# Fitting a nanobody to a bacterial DUF982 protein

The starting design is a 122-residue nanobody modelled against a bacterial DUF982 domain-containing protein. It sits on a largely helical face, with its CDR2 loop over an aromatic patch and its CDR3 loop along a more acidic stretch.

Target sequence: MDRLQFEVPVRIAPAPGLPVEEIYSVEQALDFLQNWPARRQGKIHEAAFNACFGATVDVVKTEDACRAFMTFCRVSGLLAKDMMVPGKRGGEARGLRI

Starting nanobody: QVQLQESGGGLVQAGGSLRLSCAASGNTRNIYIMGWYRQAPGKERELVAGIAFEGRTLYADSVKGRFTISRDNAKNTVYLQMNSLKPEDTAVYYCAVGQRRLGGRFRLEKYWGQGTQVTVSS

Structure prediction before any mutation:
């Protein structure tokens, strides 16, 4: 597995009726965070960006960057419903659609 | 392909200062992350400082307050101002960049310089 690849992609539901997007890596997460509207870039956005940036320079573990990015997505209302189901792990691709 | 050339290393007394420079050449589009790493004999290479495209910086705890990273995006050059140098800062310092790979998923390709020796005498 690529060092910066997430073990399980973060699944984003940007709006009702639009396709779910999958974020597979720290690099993709950085691209998403960089393009997030400046007026909505608060403390949680900053924390996610710093964690992902830290992973690219080898001072943050990729799993911790993924967790910070997921927290940003959760707070921003972006997580797909299968990422929010209690007791279900986002780590199993087979479980992502239940 | 990106080529990196470090300069500015040398011998300096403890408490002194040095400024390292690293110029990128070749295909230098989309350099997103630039950074400095160091490796002392018998130790693993470690991050010293990193700087993102938009200017956000990150420092190793051992150098905070003494070292400052900066970049000149027009010249594709990253700098490391090293003040209050200690013998423990003695190492080979490496420049590194992360460039977005063209034509694929967003992925960063990492390129390394050849290194410049910094020696801090007591």

All structures and changes in binding described here come from computation, not measurement. Numbering is sequential along each chain rather than by an antibody scheme, and residues belong to the nanobody unless marked as the target's.

Ile33, Ala52 and Leu58 gather around target Phe53, while Glu54 and Arg56 lie against target Phe49. Framework residue Leu47 covers target Val57 and Val59. In CDR3, Phe106 and Leu108 meet target Glu27, and Arg107 and Lys110 form salt bridges with target Asp2 and Asp58, respectively. Each mutant is made from, and compared with, the best design so far, called the incumbent.

## The base of CDR3 and the aromatic patch

With Gly98Arg in place, predicted binding rises. Glycine makes no lasting contact, whereas arginine lies against target Thr56 and hydrogen-bonds to its backbone. Tyr37 also gains a hydrogen bond to target Asp58. The long side chain probably fills unused space, and this mutant becomes the incumbent.

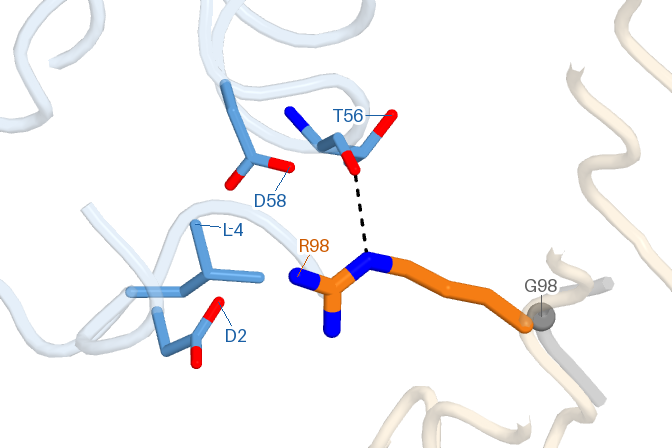
Gly98Arg near target Thr56 and Asp58, with the old side chain gray, the new one orange and target residues blue. These views use one predicted model apiece and draw its polar contacts as dashes; the text goes by what most predictions agree on, which may be fewer bonds.

The paired substitutions Tyr32Trp and Ile51Phe enhance predicted affinity. Tryptophan trades tyrosine's hydrogen bond to target Gln34 for glancing contact with target Asp31 and Gln34, and position 51 still only grazes target Phe53. The nanobody's own Phe53 settles against target Gln34, while Arg100 loses a salt bridge to target Asp31. These contacts do not clearly explain the gain, but both substitutions are carried forward.

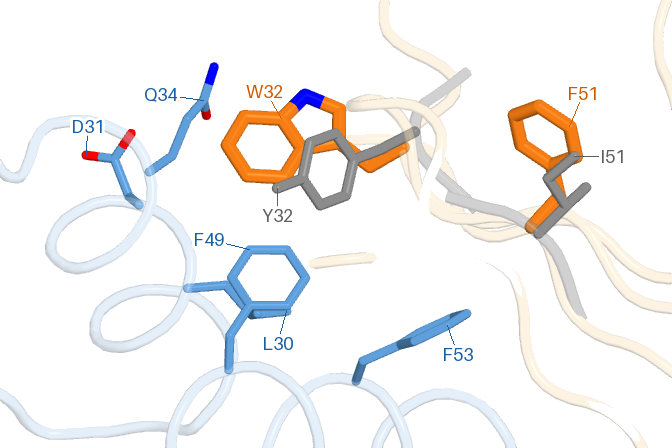
Tyr32Trp and Ile51Phe beside target Asp31, Gln34 and Phe53.

In the model, Leu58Pro appears to compromise binding severely. Leucine touches target Phe53 and Val59; proline keeps only the latter, and the nanobody docks differently. Proline's short reach and constrained backbone may both contribute. Leu58 stays.

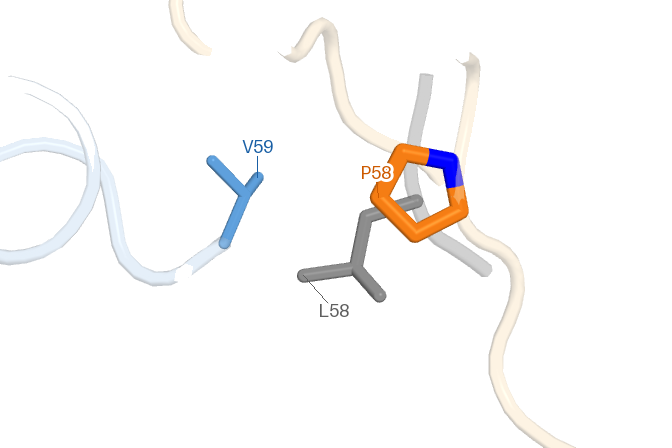
Leu58Pro near target Val59, with the old binder laid onto the new pose.

With Arg98Asp, predicted binding falls steeply. Aspartate loses the contacts with target Thr56, and both Tyr37 and Lys110 let go of target Asp58. A short, negative side chain is plausibly a poor neighbour for that acidic residue. Arg98 is retained.

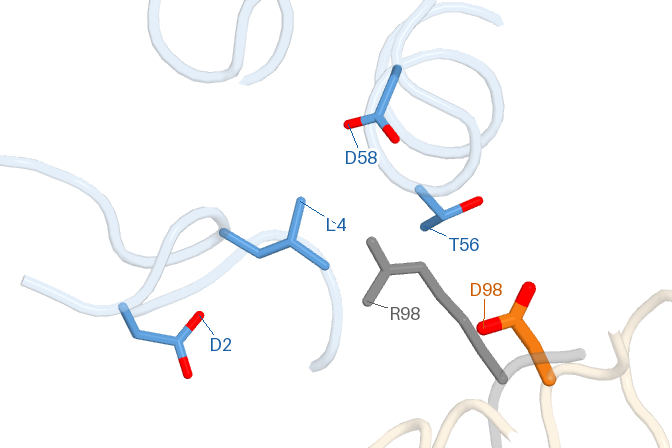
Arg98Asp near target Asp2, Leu4, Thr56 and Asp58.

Together, Ala52Phe and Phe106Tyr enhance computed affinity. Alanine reaches only target Phe53, but phenylalanine spans target Phe49 as well, a natural match of aromatic surfaces. Position 106 keeps target Glu27, exchanges target Asp31 for Gln28, and gains a backbone hydrogen bond with target Ser25. Arg98 adds contact with target Leu4 and a salt bridge to target Asp58, although Arg56 loses its hydrogen bond to target Asn50. Neither substitution can be credited alone, and both enter the incumbent.

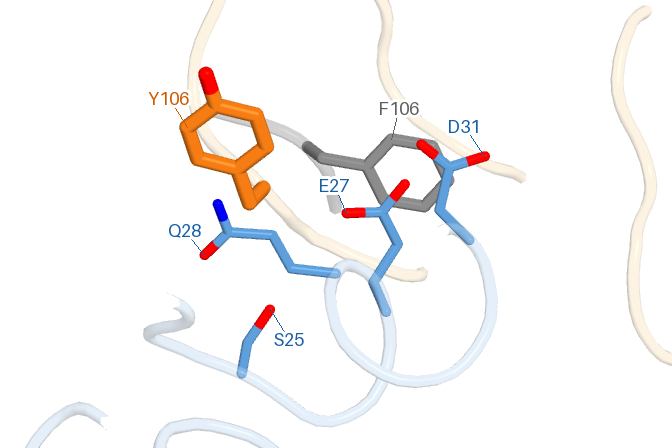
Phe106Tyr beside target Ser25, Glu27, Gln28 and Asp31.

## CDR2 and the CDR3 arginines

Arg56Ile appears to compromise modelled binding badly. Arginine rests against target Phe49, whereas the mutant cannot be placed reliably on the target. A long, cationic side chain may suit that ring better than a short, branched one. Arg56 stays.

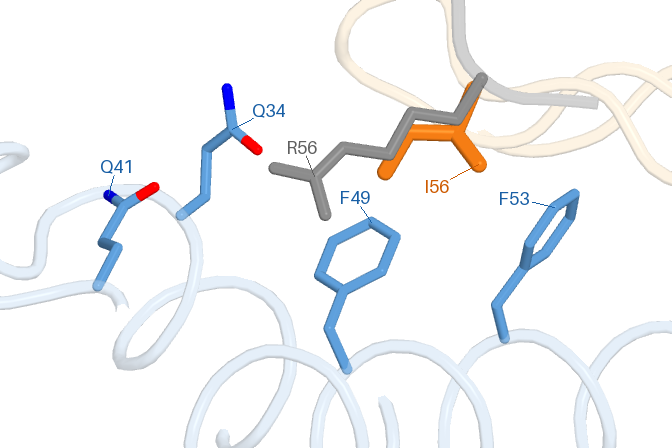
Arg56Ile, laid onto the earlier pose, near target Gln34, Phe49 and Phe53.

With Arg98Ser in place, predicted binding drops sharply. Serine keeps none of arginine's contacts with target Leu4, Thr56 and Asp58, and Arg100 loses its salt bridge to target Glu27. Since serine is uncharged, repulsion alone cannot explain this position's sensitivity; reach probably matters too. The mutant is set aside.

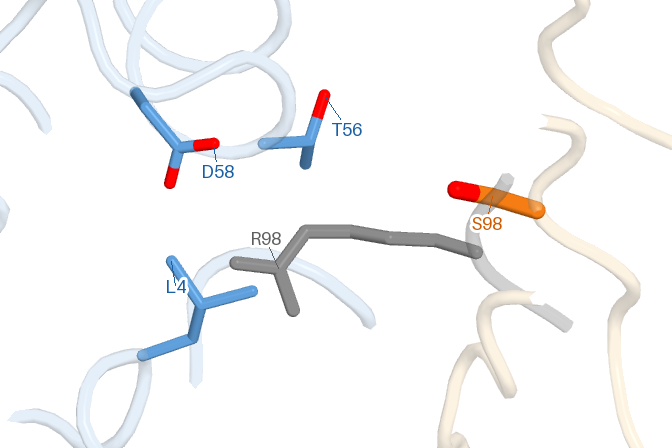
Arg98Ser near target Leu4, Thr56 and Asp58.

The Arg101Ser substitution is essentially neutral for predicted affinity. Neither side chain engages the target consistently, which suggests that a positive charge in CDR3 counts for little without a partner. The incumbent is unchanged.

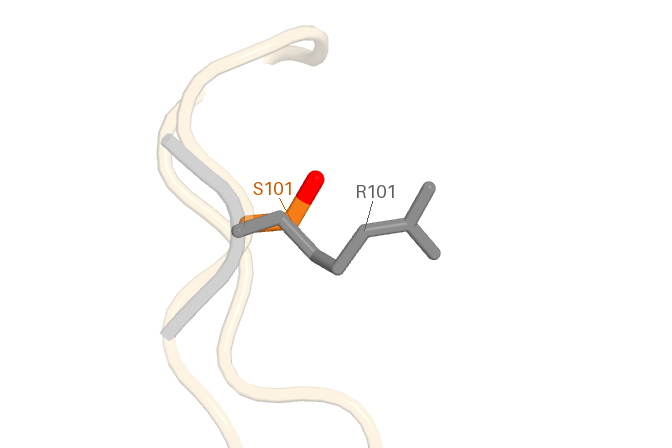
Arg101Ser, with no target residue close enough to be drawn.

In the model, Leu58Phe appears to weaken binding greatly. Leucine fits against target Phe53, but with phenylalanine no dependable binding arrangement emerges. Taken with the proline result, this suggests that the site selects for shape as well as hydrophobicity. Leu58 is kept.

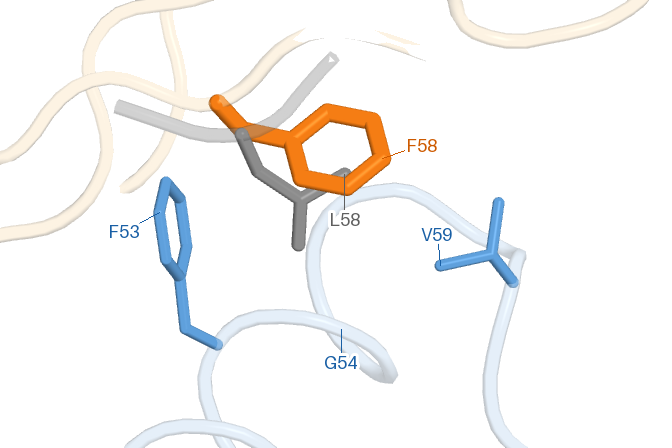
Leu58Phe, laid onto the earlier pose, near target Phe53, Gly54 and Val59.

With Gly50Asp and Glu54Asp, predicted binding falls steeply. Gly50 brushes target Phe53 and Val57, and Glu54 brushes target Gln34 and Phe49; the mutant's placement is uncertain. A charge against the hydrophobic patch at position 50 could be costly, but the two effects cannot be separated. Neither is adopted.

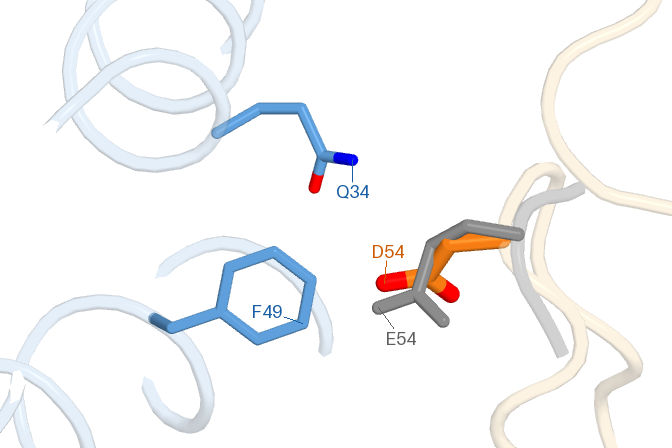
Glu54Asp, laid onto the earlier pose, near target Gln34 and Phe49.

## The surface from target Thr56 to Glu27

The Arg98Asn substitution reduces predicted affinity, though less than aspartate or serine does. Asparagine still touches target Thr56 but lacks the backbone hydrogen bond, the contact with target Leu4 and the salt bridge to target Asp58. Arg100 again releases target Glu27. The surviving contact may soften the loss, but arginine stays.

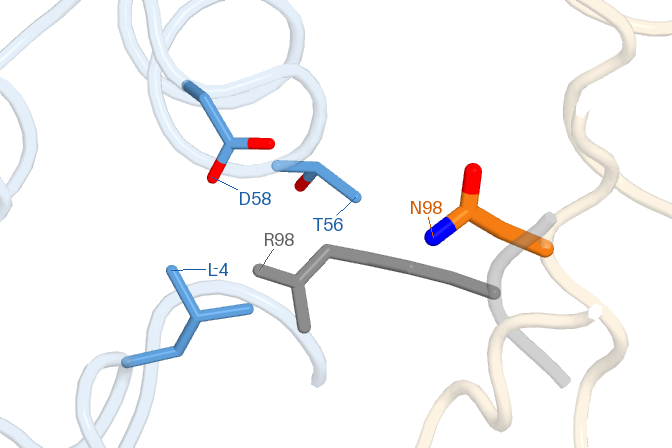
Arg98Asn near target Leu4, Thr56 and Asp58.

Combining Ile33Ser, Gly50Trp and Leu58Val appears to compromise modelled binding severely. All three original residues border target Phe53, Ile33 also meets target Thr56, and the mutant finds no convincing fit. Shrinking two side chains while inserting a bulky ring probably disrupts this shared surface. The incumbent stands.

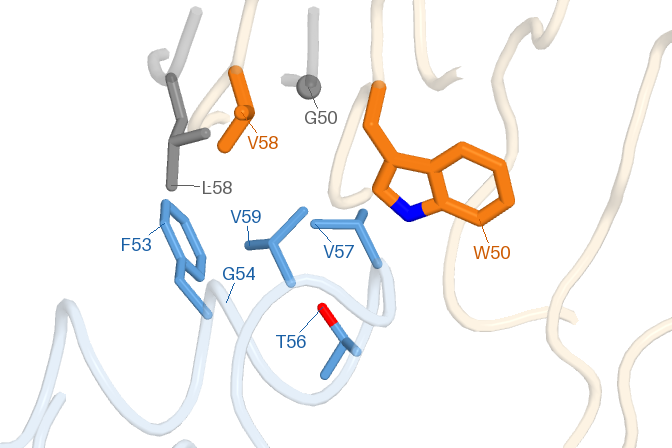
Leu58Val and Gly50Trp near target Phe53, Val57 and Val59.

With Thr28Val, Glu54Gln and Arg105Leu, predicted binding stays about level. Position 28 remains out of contact. Gln54 turns a glancing contact with target Gln34 into a hydrogen bond, and Leu105 grazes target Gln5 where arginine had no regular partner. A new hydrogen bond evidently need not bring a net gain, and the set is not carried forward.

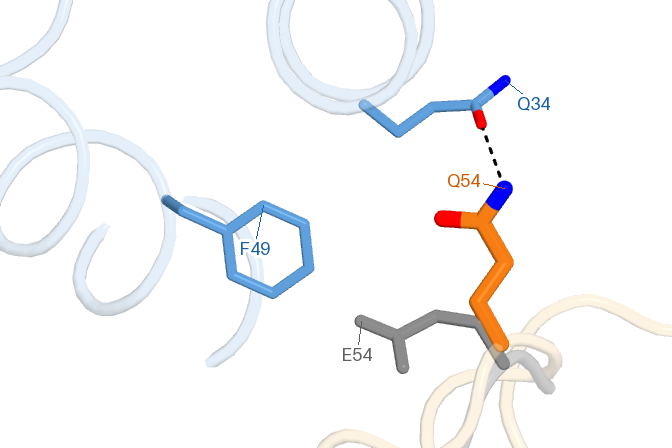
Glu54Gln beside target Gln34 and Phe49.

The Ile33Leu and Arg100Ala pair greatly reduces computed affinity. In the incumbent, Ile33 lies against target Phe53 and Thr56, and Arg100 forms salt bridges with target Glu27 and Asp31. The mutant has no trustworthy docked position. Altered shape, lost charge or both could be responsible, and both original residues stay.

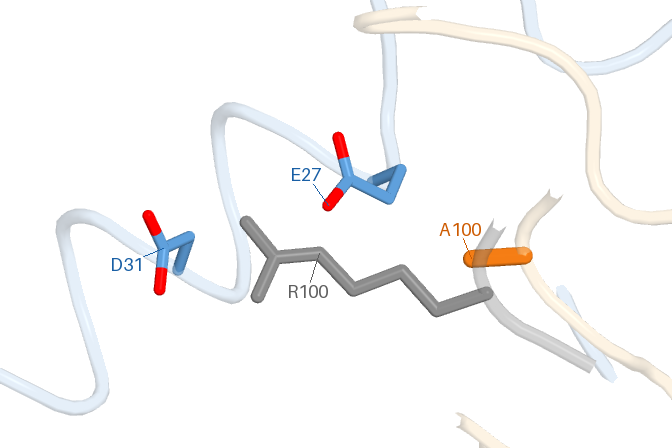
Arg100Ala, laid onto the earlier pose, near target Glu27 and Asp31.

In the model, Arg100His appears to compromise binding. Histidine touches and hydrogen-bonds to target Glu27 but forms neither salt bridge, and new contacts from Trp32 and Arg107 to that glutamate do not compensate. The acidic pair seems to favor a long, fully charged partner, so Arg100 remains.

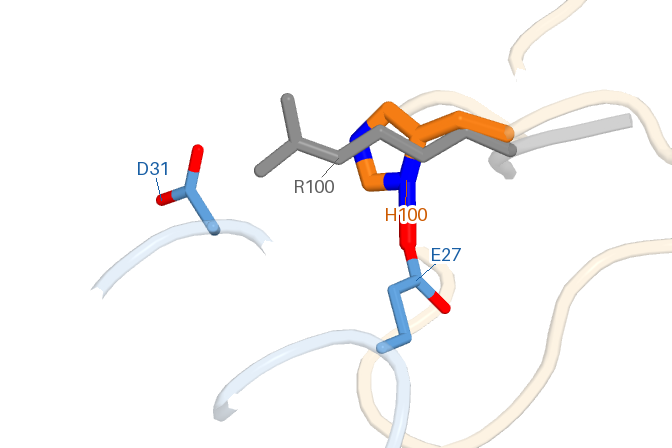
Arg100His beside target Glu27 and Asp31.

## CDR1 and the CDR3 flank

With Ile33Val and Phe51Pro in place, predicted binding falls sharply. Valine loses target Phe53 and only skims target Thr56. Proline sits closer to target Phe53 than its predecessor and reaches target Val57, but Phe52 loses both aromatic partners and Trp32 leaves target Asp31. The patch appears to be rearranged unfavorably, and the mutant is dropped.

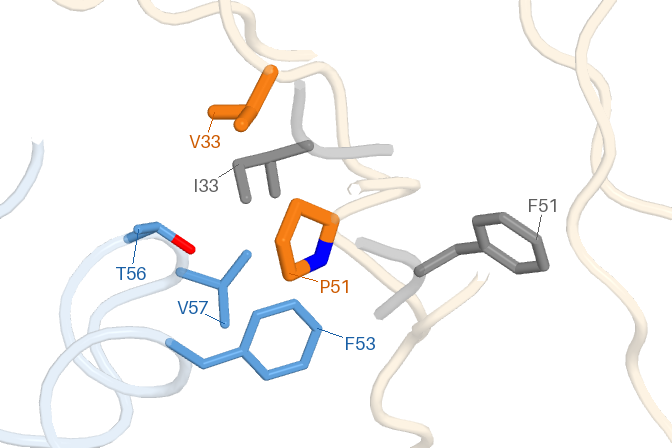
Ile33Val and Phe51Pro near target Phe53, Thr56 and Val57.

The Ile33Glu and Arg107Lys substitutions strongly reduce predicted affinity. Arg107 only grazes target Glu27 in the incumbent, whereas Ile33 sits against target Phe53 and Thr56. The mutant cannot be docked with confidence. A carboxylate on that nonpolar surface is the likelier cause, though it is not tested alone. Neither change is kept.

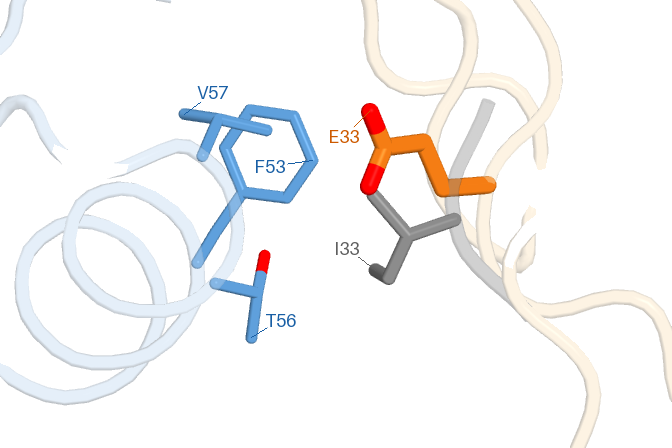
Ile33Glu near target Phe53, Thr56 and Val57.

Together, Phe51Ile, Arg105Leu and Lys110Arg appear to boost modelled binding. The restored Ile51 grazes target Phe53 as phenylalanine did, Leu105 brushes target Gln5, and Arg110 preserves the salt bridge to target Asp58. The nanobody's Phe53 regains target Gln34, while Tyr37 and Arg98 lose their links to target Asp58. The contacts offer no clear explanation, but all three substitutions enter the incumbent.

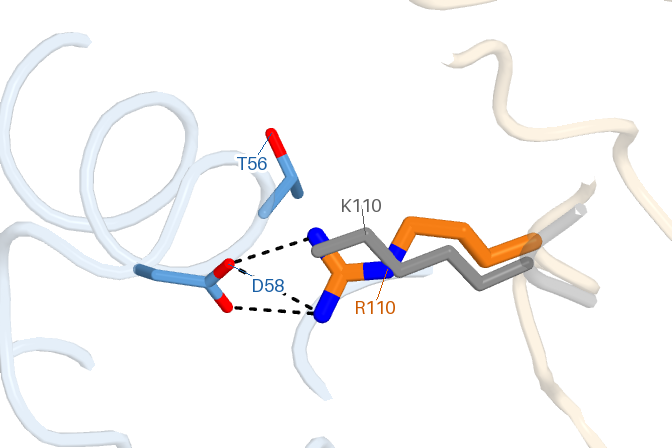
Lys110Arg beside target Thr56 and Asp58.

With Trp32Tyr, Arg98Ala and Tyr106Phe, predicted binding falls steeply. In the incumbent, Trp32 meets target Asp31, Arg98 engages target Asp2, Leu4 and Thr56, and Tyr106 makes backbone hydrogen bonds with target Gln5 and Ser25. No reliable complex emerges for the mutant. Earlier results make Arg98Ala a likely contributor, without clearing the other two, and the incumbent stands.

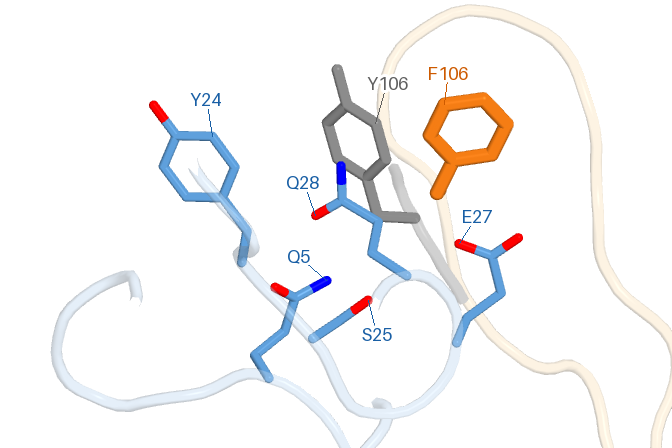
Tyr106Phe, laid onto the earlier pose, near target Gln5, Ser25 and Gln28.

## What the target wants

The best design overall differs from the start by Tyr32Trp, Ala52Phe, Gly98Arg, Arg105Leu, Phe106Tyr and Lys110Arg. It is predicted to bind far better, and its interface is modelled with confidence.

Final nanobody: QVQLQESGGGLVQAGGSLRLSCAASGNTRNIWIMGWYRQAPGKERELVAGIFFEGRTLYADSVKGRFTISRDNAKNTVYLQMNSLKPEDTAVYYCAVRQRRLGGLYRLERYWGQGTQVTVSS

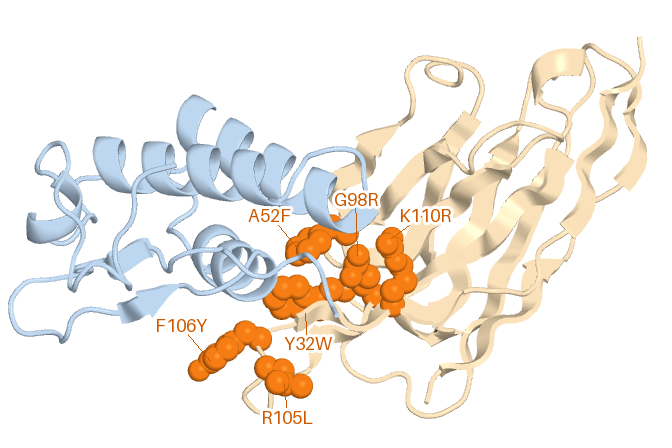
The final complex, with the target pale blue, the binder pale orange and side chains that differ from the start as orange spheres.

The predictions favor closely fitted hydrophobic side chains over target Phe49, Phe53, Val57 and Val59, supplied by Ile33, Leu47, Phe52 and Leu58, with Arg56 alongside target Phe49. They also favor long, positive side chains facing the target's acids: Arg98 at target Asp2 and the Thr56 backbone, Arg100 at target Glu27 and Asp31, and Arg110 at target Asp58. Trp32, Tyr106 and Leu108 extend the contact surface. The support is most direct for Arg56, Leu58, Arg98 and Arg100, each of which is tested alone.

The predictions disfavor shortening the arginines at 56, 98 and 100 or reshaping Leu58. Every mutant altering Ile33 or Gly50 also fares poorly, though always with other substitutions present. Positions away from the target, such as 28 and 101, appear to leave more freedom.